Target, a DUF427 domain-containing protein from Penicillium: MPRALAKIGNRIIAETATWKIVEHNVYFPRSAIIDDSILQGSDQSTFCSWKGYASYWHLKVDGRTLENAAWYYRDPYDAAADIKDHVAFYKDSVQIIQES

Starting binder, a nanobody (VHH): QVQLVESGGGLVQAGGSLRLSCAVSGRTSSTNSAGWFRQAPGKEREFVATILIADGFALYADSVKGRFTISRDTAKNMVFLQMNSLKIEDTALYYCAVRVNVPGSISRQPAAYDYWGQGTQVTVSS

Predicted starting complex, target first:
């Protein structure tokens, strides 16, 4: 019964029974994204000293584009290897729900 | 070009309310989203709230959810921020900003916004 959900409005965009928590962010396995067509590549990149370089997605949902609303680590450093290709969302843009 | 004028700032006790207004003039038909950002002394400008003008879809910084409401009046070209349950930490210079020629896109990032007001000061006292 444990699951994590990501929602925009009434639309569930990610759902998983297994997730990681790093620095208070829920990291969804890449396979948890329900519809890959919502993901639009972004040119934004940021650096974390122990995780490596983050890449970003815009989220295209219901005729709207929420810019740079999700991030992931394609090639994380060893300390963050367990979140490789996991997707995290900004809570300002995406509602995150954890159920036990 | 687009011009923005904020009003409604002031001094208020913690727990109180204020309503900020942003009057948008000039080439307003190209305005697709509007937002409120704030800057406290010694800090970077941070996102507060943003709204798509066409349909009213809004995003809020996590720190203001449930307390602040962004709205717009498209007929009057006005954008508002209703601020309730104000905290000392809300003390800042509040800026209105608009984004033009990007229909359907909404962003939390200041760099996405094309035109900015001069700001209105909100000071919350204990």
């Amino acid at each position: 019964m444990p699951r994590a959900l990501a929602k925009i409005g009434n639309r569930i965009i990610a759902e998983t029974a297994t997730w990681k928590i790093v620095e208070h962010n829920v990291y969804f396995p890449r396979s948890a994204i329900i519809d890959d067509s919502i993901l639009q590549g972004s040119d934004q990149s940021t650096f974390c000293s122990w995780k490596g370089y983050a890449s970003y997605w815009h989220l295209k949902v219901d005729g709207r584009t929420l810019e740079n609303a999700a991030w992931y680590y394609r090639d994380p450093y060893d300390a963050a290897a367990d979140i490789k290709d996991h997707v995290a969302f900004y809570k300002d843009s995406v509602q995150i729900i954890q159920e036990s | 070009q687009v011009q923005l004028v904020e009003s409604g700032g002031g001094l208020v006790q913690a727990g109180g309310s204020l309503r900020l207004s942003c009057a948008v003039s000039g080439r307003t038909s190209s305005t697709n989203s509007a937002g409120w950002f704030r800057q406290a002394p010694g800090k970077e400008r941070e996102f507060v709230a943003t709204i798509l003008i066409a349909d009213g879809f809004a995003l809020y910084a996590d720190s203001v959810k449930g307390r602040f409401t962004i709205s717009r009046d498209t007929a009057k070209n006005m954008v508002f921020l209703q601020m309730n349950s104000l905290k000392i930490e809300d003390t800042a210079l509040y800026y209105c900003a608009v984004r033009v020629n990007v229909p359907g896109s909404i962003s939390r990032q200041p760099a996405a916004y094309d035109y900015w007001g001069q700001g209105t000061q909100v000071t919350v006292s204990s």

The target site comprises strand residues Ile8, Arg64, Thr65 and Leu66, and loop residues Gly63, Glu67 and Tyr90 through Ser93. The binder's CDR3 pairs backbone to backbone with target Thr65 and Glu67, its CDR2 gathers around target Arg64, and its framework meets target Lys91 and Asp92.

All structures and binding effects described here are inferred by computation, not observed in experiments. Numbering is sequential along each chain and follows no antibody scheme. Every substitution is in the binder, and each step is compared with the parent sequence, the best design up to that point.

## Step 1: positions 104 and 105

Changing glycine 104 to threonine and serine 105 to valine is predicted to strengthen binding. Position 104 keeps its backbone hydrogen bond to target Thr65. Val105 rests against target Thr65 and Glu67, which serine only grazed, so added nonpolar contact may help. Binder Ser107 gains a hydrogen bond to target Glu67, while binder Arg108 loses one to the backbone of target Asn68. Both substitutions are carried forward.

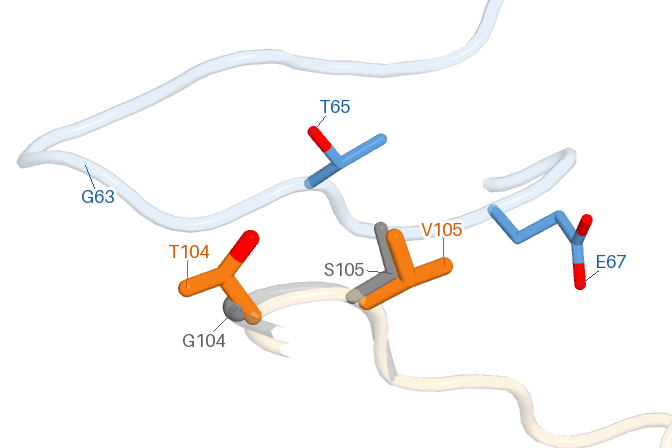
Glycine 104 to threonine and serine 105 to valine near target Thr65 and Glu67, with old side chains gray, new ones orange and target residues blue. Each close-up shows one of several predicted models, with close polar atoms joined by dashes; only those that persist from model to model count as bonds in the text.

## Step 2: positions 57 and 108

With phenylalanine 57 to glutamine and arginine 108 to valine, the design ranks far lower and cannot be placed reliably on the target. In the parent, Phe57 lies against target Arg64, and Arg108 contacts target Tyr90 and forms a salt bridge with Asp92. Losing either the aromatic ring or the long side chain could be responsible.

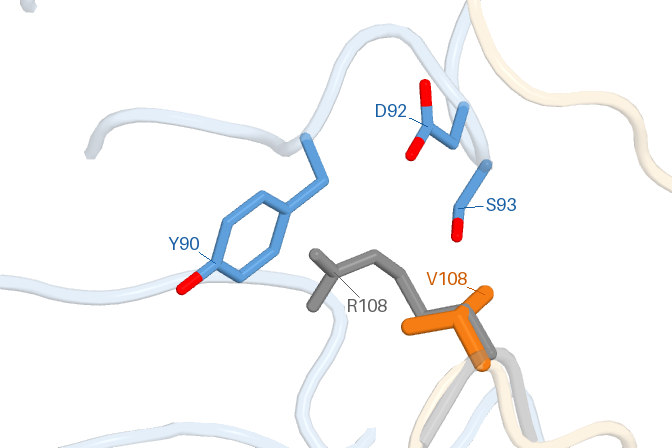
Arginine 108 to valine, overlaid on the parent pose near target Tyr90 and Asp92.

## Step 3: positions 99 and 108

Arginine 99 to glutamine with arginine 108 to isoleucine makes the modelled interaction much weaker, leaving no dependable pose. The arginines formed salt bridges with target Glu67 and Asp92, respectively. Neither neutral replacement can do so, but their effects cannot be separated here.

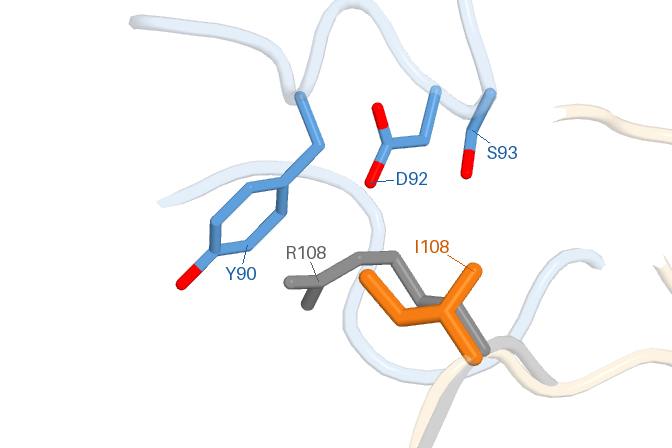
Arginine 108 to isoleucine, overlaid on the parent pose near target Tyr90 and Asp92.

## Step 4: positions 52 and 57

The variant carrying leucine 52 to lysine and phenylalanine 57 to tyrosine ranks far lower, and its placement is uncertain. Both original residues sit against target Arg64. Lysine would bring a like charge beside that arginine, and the tyrosine hydroxyl may also fit poorly.

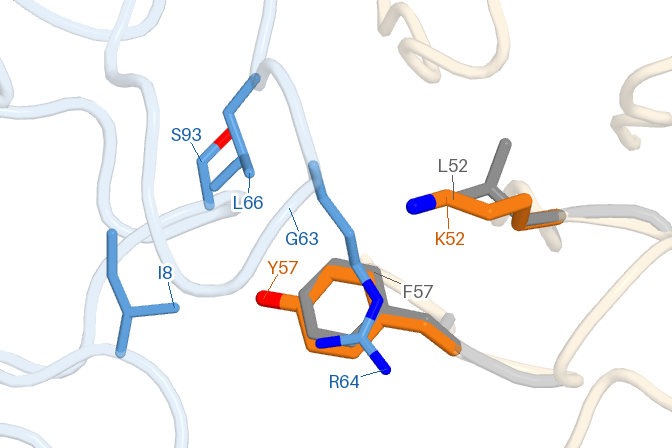
Leucine 52 to lysine and phenylalanine 57 to tyrosine, overlaid on the parent pose around target Arg64.

## Step 5: positions 57 and 107

Phenylalanine 57 to glutamine, combined with serine 107 to arginine, is predicted to weaken binding greatly. No reliable complex emerges. The ring beside target Arg64 is again removed, as is the serine that hydrogen-bonds to target Glu67. Arginine could complement that glutamate but may be too bulky here.

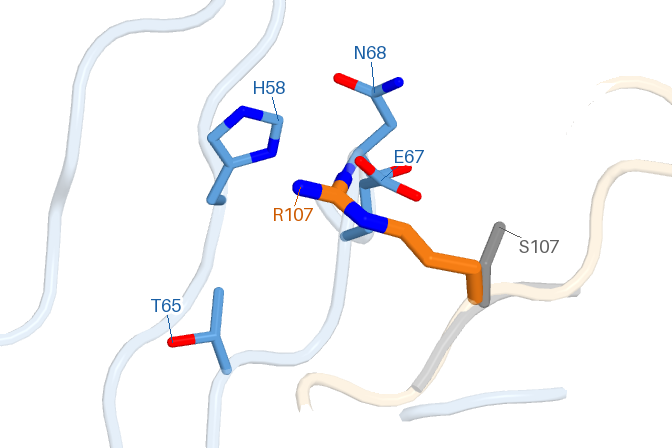
Serine 107 to arginine, overlaid on the parent pose near target Glu67 and Asn68.

## Step 6: positions 59 and 106

After leucine 59 to valine and isoleucine 106 to proline, the modelled interaction gets far weaker and the pose becomes unreliable. Leu59 contacts target Ser93. Ile106 leans on target Leu66 and makes backbone hydrogen bonds with Thr65 and Glu67. Proline has no amide hydrogen and probably disrupts this pairing, although the shorter valine may contribute.

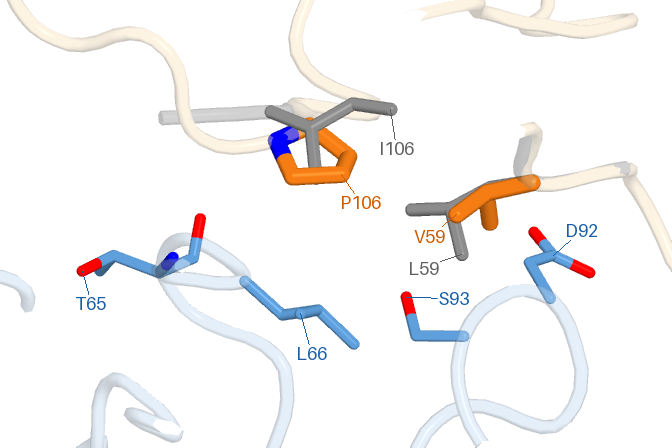
Leucine 59 to valine and isoleucine 106 to proline, overlaid on the parent pose near target Leu66 and Ser93.

## Step 7: positions 104 and 108

Substituting threonine 104 to asparagine and arginine 108 to isoleucine yields a design that ranks higher. Asn104 preserves the backbone bond to target Thr65. Ile108 replaces the salt bridge with packing against target Tyr90 and Asp92, so positive charge appears dispensable there. This shifts suspicion for step 3 toward Gln99.

The gain comes despite lost hydrogen bonds from binder Ser107 to target Glu67 and from binder Gln109 to target Gln44 and Asn68. Both substitutions enter the parent sequence.

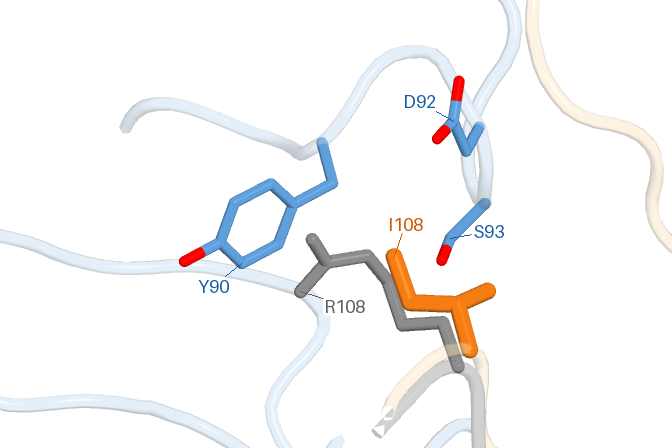
Arginine 108 to isoleucine beside target Tyr90 and Asp92.

## Step 8: positions 52 and 108

Leucine 52 to arginine together with isoleucine 108 to lysine ranks far lower, with no trustworthy binding mode. Leu52 contacts target Arg64, and Ile108 contacts target Tyr90 and Asp92. Since position 108 previously accommodated a positive residue, repulsion between Arg52 and target Arg64 is the likelier, though untested, explanation.

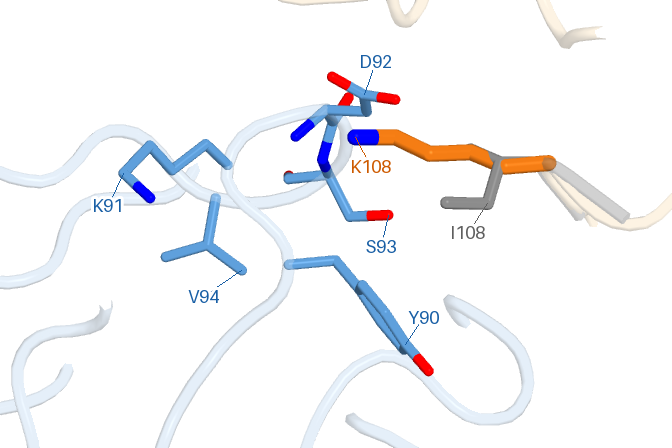
Isoleucine 108 to lysine, overlaid on the parent pose near target Tyr90, Lys91 and Asp92.

## Step 9: positions 57 and 99

Phenylalanine 57 to tyrosine and arginine 99 to lysine are together predicted to weaken binding. Tyr57 still meets target Arg64, and Lys99 retains the salt bridge to target Glu67. Elsewhere, binder Lys65 loses its hydrogen bond to the backbone of target Lys91, binder Val105 leaves target Thr65, and binder Asp62 approaches the like-charged target Asp92. Even these conservative changes seem to shift the wider interface.

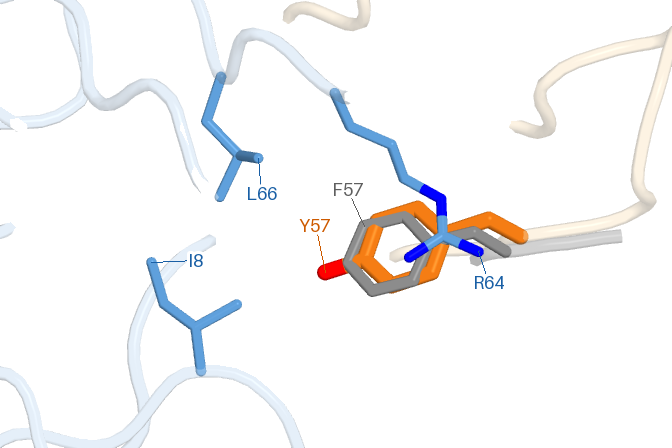
Phenylalanine 57 to tyrosine beside target Ile8, Arg64 and Leu66.

## Step 10: positions 52 and 57

The modelled interaction gets much weaker with leucine 52 to isoleucine and phenylalanine 57 to leucine. The binder's position is no longer well defined. Both replacements remain hydrophobic, suggesting that the contact with target Arg64 depends on shape or on an aromatic face, which can stack with a guanidinium group.

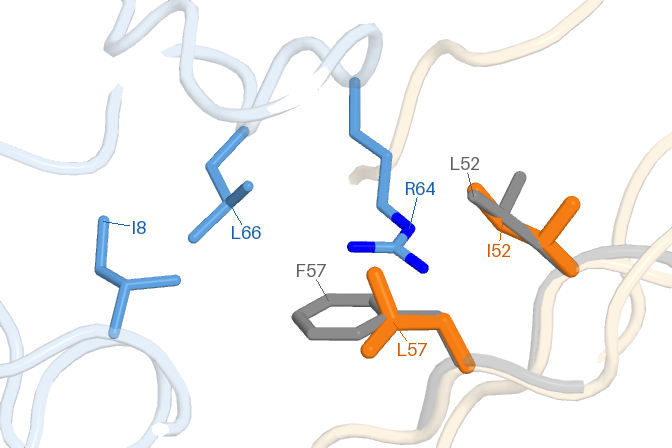
Leucine 52 to isoleucine and phenylalanine 57 to leucine, overlaid on the parent pose around target Arg64.

## Step 11: positions 52 and 99

Combining leucine 52 to methionine with arginine 99 to serine ranks far lower and gives no convincing complex. Serine cannot reproduce the salt bridge to target Glu67, a plausible cause. The more flexible methionine may also fit target Arg64 less well than leucine.

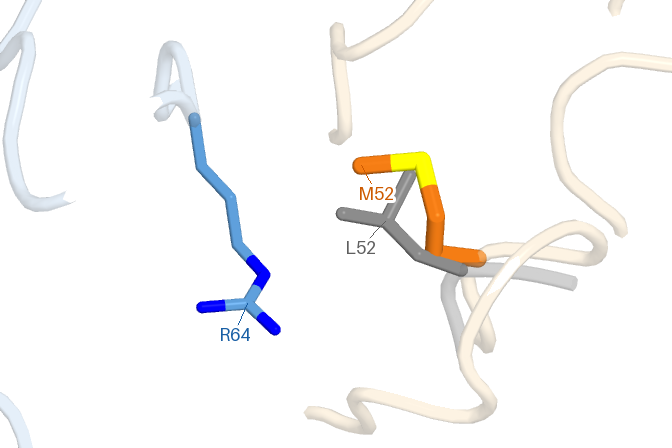
Leucine 52 to methionine near target Arg64.

## Step 12: positions 105 and 109

Valine 105 to threonine with glutamine 109 to lysine is predicted to weaken binding sharply, and the pose is left in doubt. Threonine makes the contact with target Thr65 and Glu67 more polar, while lysine adds charge where glutamine only brushed target Gln44 and Asn68. These contacts do not readily explain so large a drop.

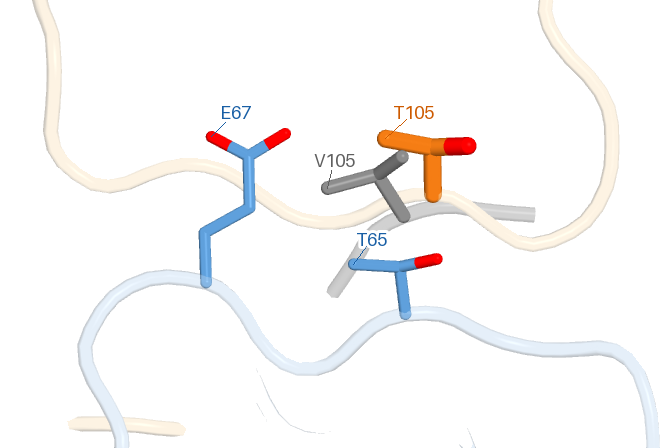
Valine 105 to threonine near target Thr65 and Glu67.

## Step 13: positions 57 and 106

Pairing phenylalanine 57 to tyrosine with isoleucine 106 to valine ranks far lower, without a credible placement. Tyr57 remained against target Arg64 in step 9, so the shorter Val106 may add to the damage. Valine can make the same backbone bonds as isoleucine but offers target Leu66 less surface.

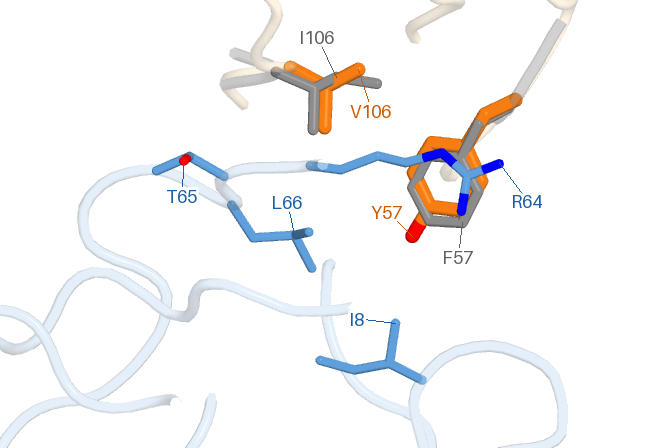
Phenylalanine 57 to tyrosine and isoleucine 106 to valine, overlaid on the parent pose near target Arg64 and Leu66.

## Step 14: positions 57 and 99

With phenylalanine 57 to leucine and arginine 99 to serine, the modelled interaction is far weaker and its geometry uncertain. This removes both the ring at target Arg64 and the charge opposite target Glu67. Each substitution has already appeared in a much lower-ranked pair, but neither is tested alone.

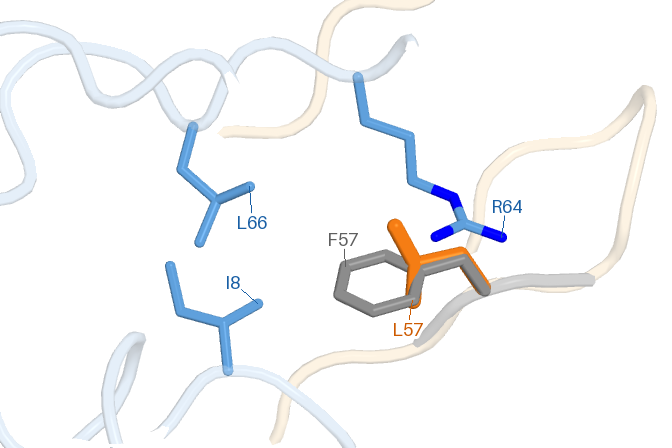
Phenylalanine 57 to leucine, overlaid on the parent pose near target Ile8, Arg64 and Leu66.

## Step 15: positions 53 and 104

Isoleucine 53 to tryptophan plus asparagine 104 to glycine ranks far lower, and no pose can be trusted. Ile53 has no lasting target contact, and glycine made the backbone bond to target Thr65 in the starting design. The contacts leave the cause open, though tryptophan might distort CDR2 or glycine loosen CDR3.

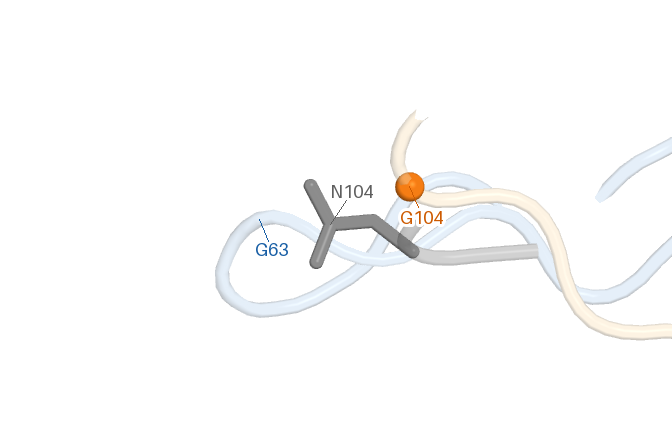
Asparagine 104 to glycine near target Gly63.

## Step 16: positions 103 and 109

The modelled interaction gets stronger on changing proline 103 to lysine and glutamine 109 to alanine. Position 103 makes no persistent target contact before or after, and alanine gives up the marginal contact with target Gln44 and Asn68. Direct contacts therefore do not explain the gain, which might reflect loop conformation. Both substitutions are retained.

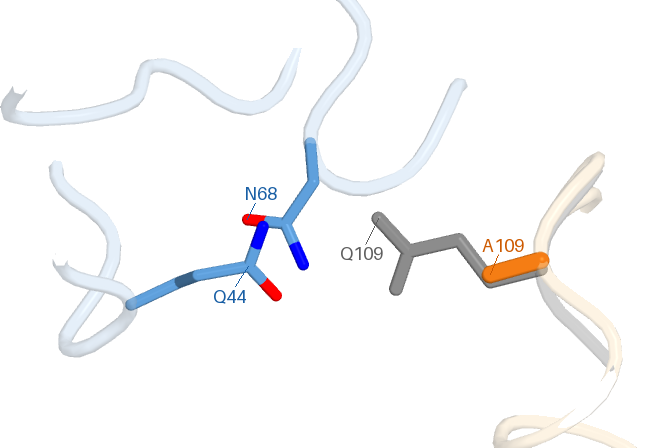
Glutamine 109 to alanine near target Gln44 and Asn68.

## Step 17: positions 106 and 107

Isoleucine 106 to threonine with serine 107 to glycine is predicted to weaken binding greatly. Thr106 keeps the backbone pairing with target Thr65 and Glu67 and adds a hydrogen bond to the Thr65 backbone, but no longer packs against target Leu66. Gly107 loses serine's faint contact with target Glu67. The new bond apparently cannot offset the lost hydrophobic contact, the added flexibility, or both.

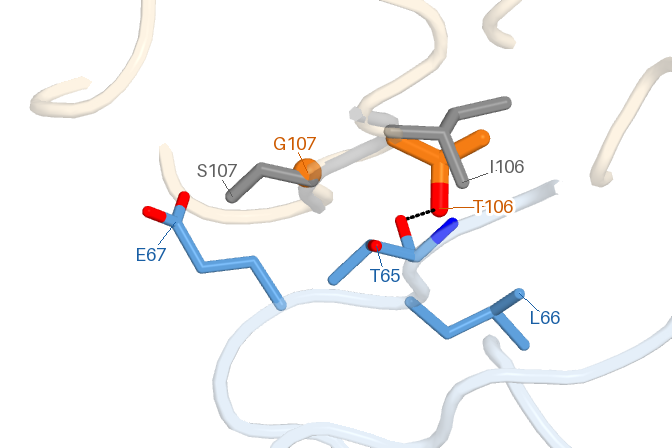
Isoleucine 106 to threonine and serine 107 to glycine beside target Thr65, Leu66 and Glu67.

## Step 18: positions 104 and 105

After asparagine 104 to leucine and valine 105 to isoleucine, the design ranks about level with the parent sequence, which is kept. Leu104 maintains the backbone bond to target Thr65. Ile105 reaches target Thr65 as well as Glu67, whereas valine in this parent contacts only Glu67. The extra contact brings no evident net benefit.

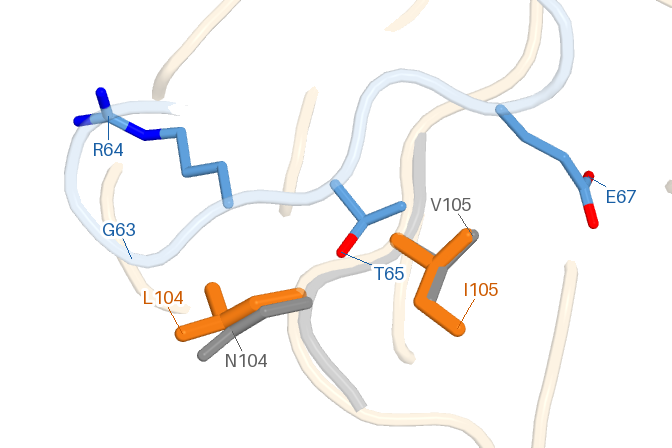
Asparagine 104 to leucine and valine 105 to isoleucine near target Thr65 and Glu67.

## Final design and site preferences

The best design is the one from step 16: QVQLVESGGGLVQAGGSLRLSCAVSGRTSSTNSAGWFRQAPGKEREFVATILIADGFALYADSVKGRFTISRDTAKNMVFLQMNSLKIEDTALYYCAVRVNVKNVISIAPAAYDYWGQGTQVTVSS

It ranks far higher than the starting binder and has a confidently predicted interface. Its substitutions, all in CDR3, are Lys103, Asn104, Val105, Ile108 and Ala109.

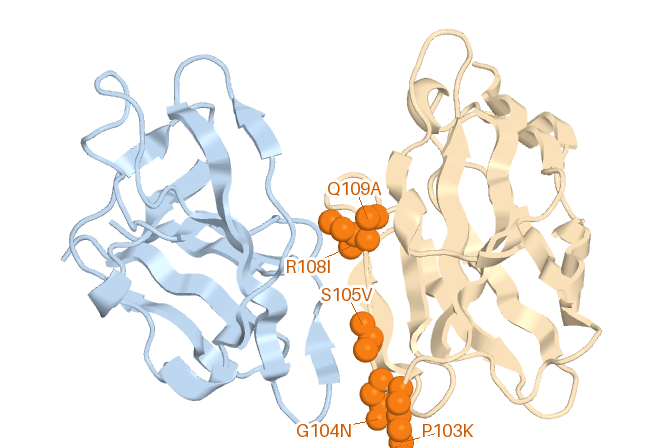
The final complex, with the target pale blue, the binder pale orange and side chains that differ from the start as orange spheres.

Because substitutions always come in pairs, preferences at single positions remain inferences. The predictions favor a CDR3 that pairs its backbone with target Thr65 and Glu67 through binder positions 104 and 106. Position 104 accepts varied side chains, whereas 106 appears to need isoleucine against target Leu66. Valine or isoleucine suits 105, arginine at 99 complements target Glu67, and isoleucine at 108 serves against target Tyr90 and Asp92. Position 109 needs no target contact.

Around target Arg64, the predictions favor keeping binder Leu52 and Phe57 for packing and Asp55 for its salt bridge. Binder Phe47, Leu59, Asp62 and Lys65 complete the interface along target Lys91 through Ser93. They disfavor positive charge at 52, replacing Phe57, a neutral residue at 99, and proline or a smaller or polar side chain at 106.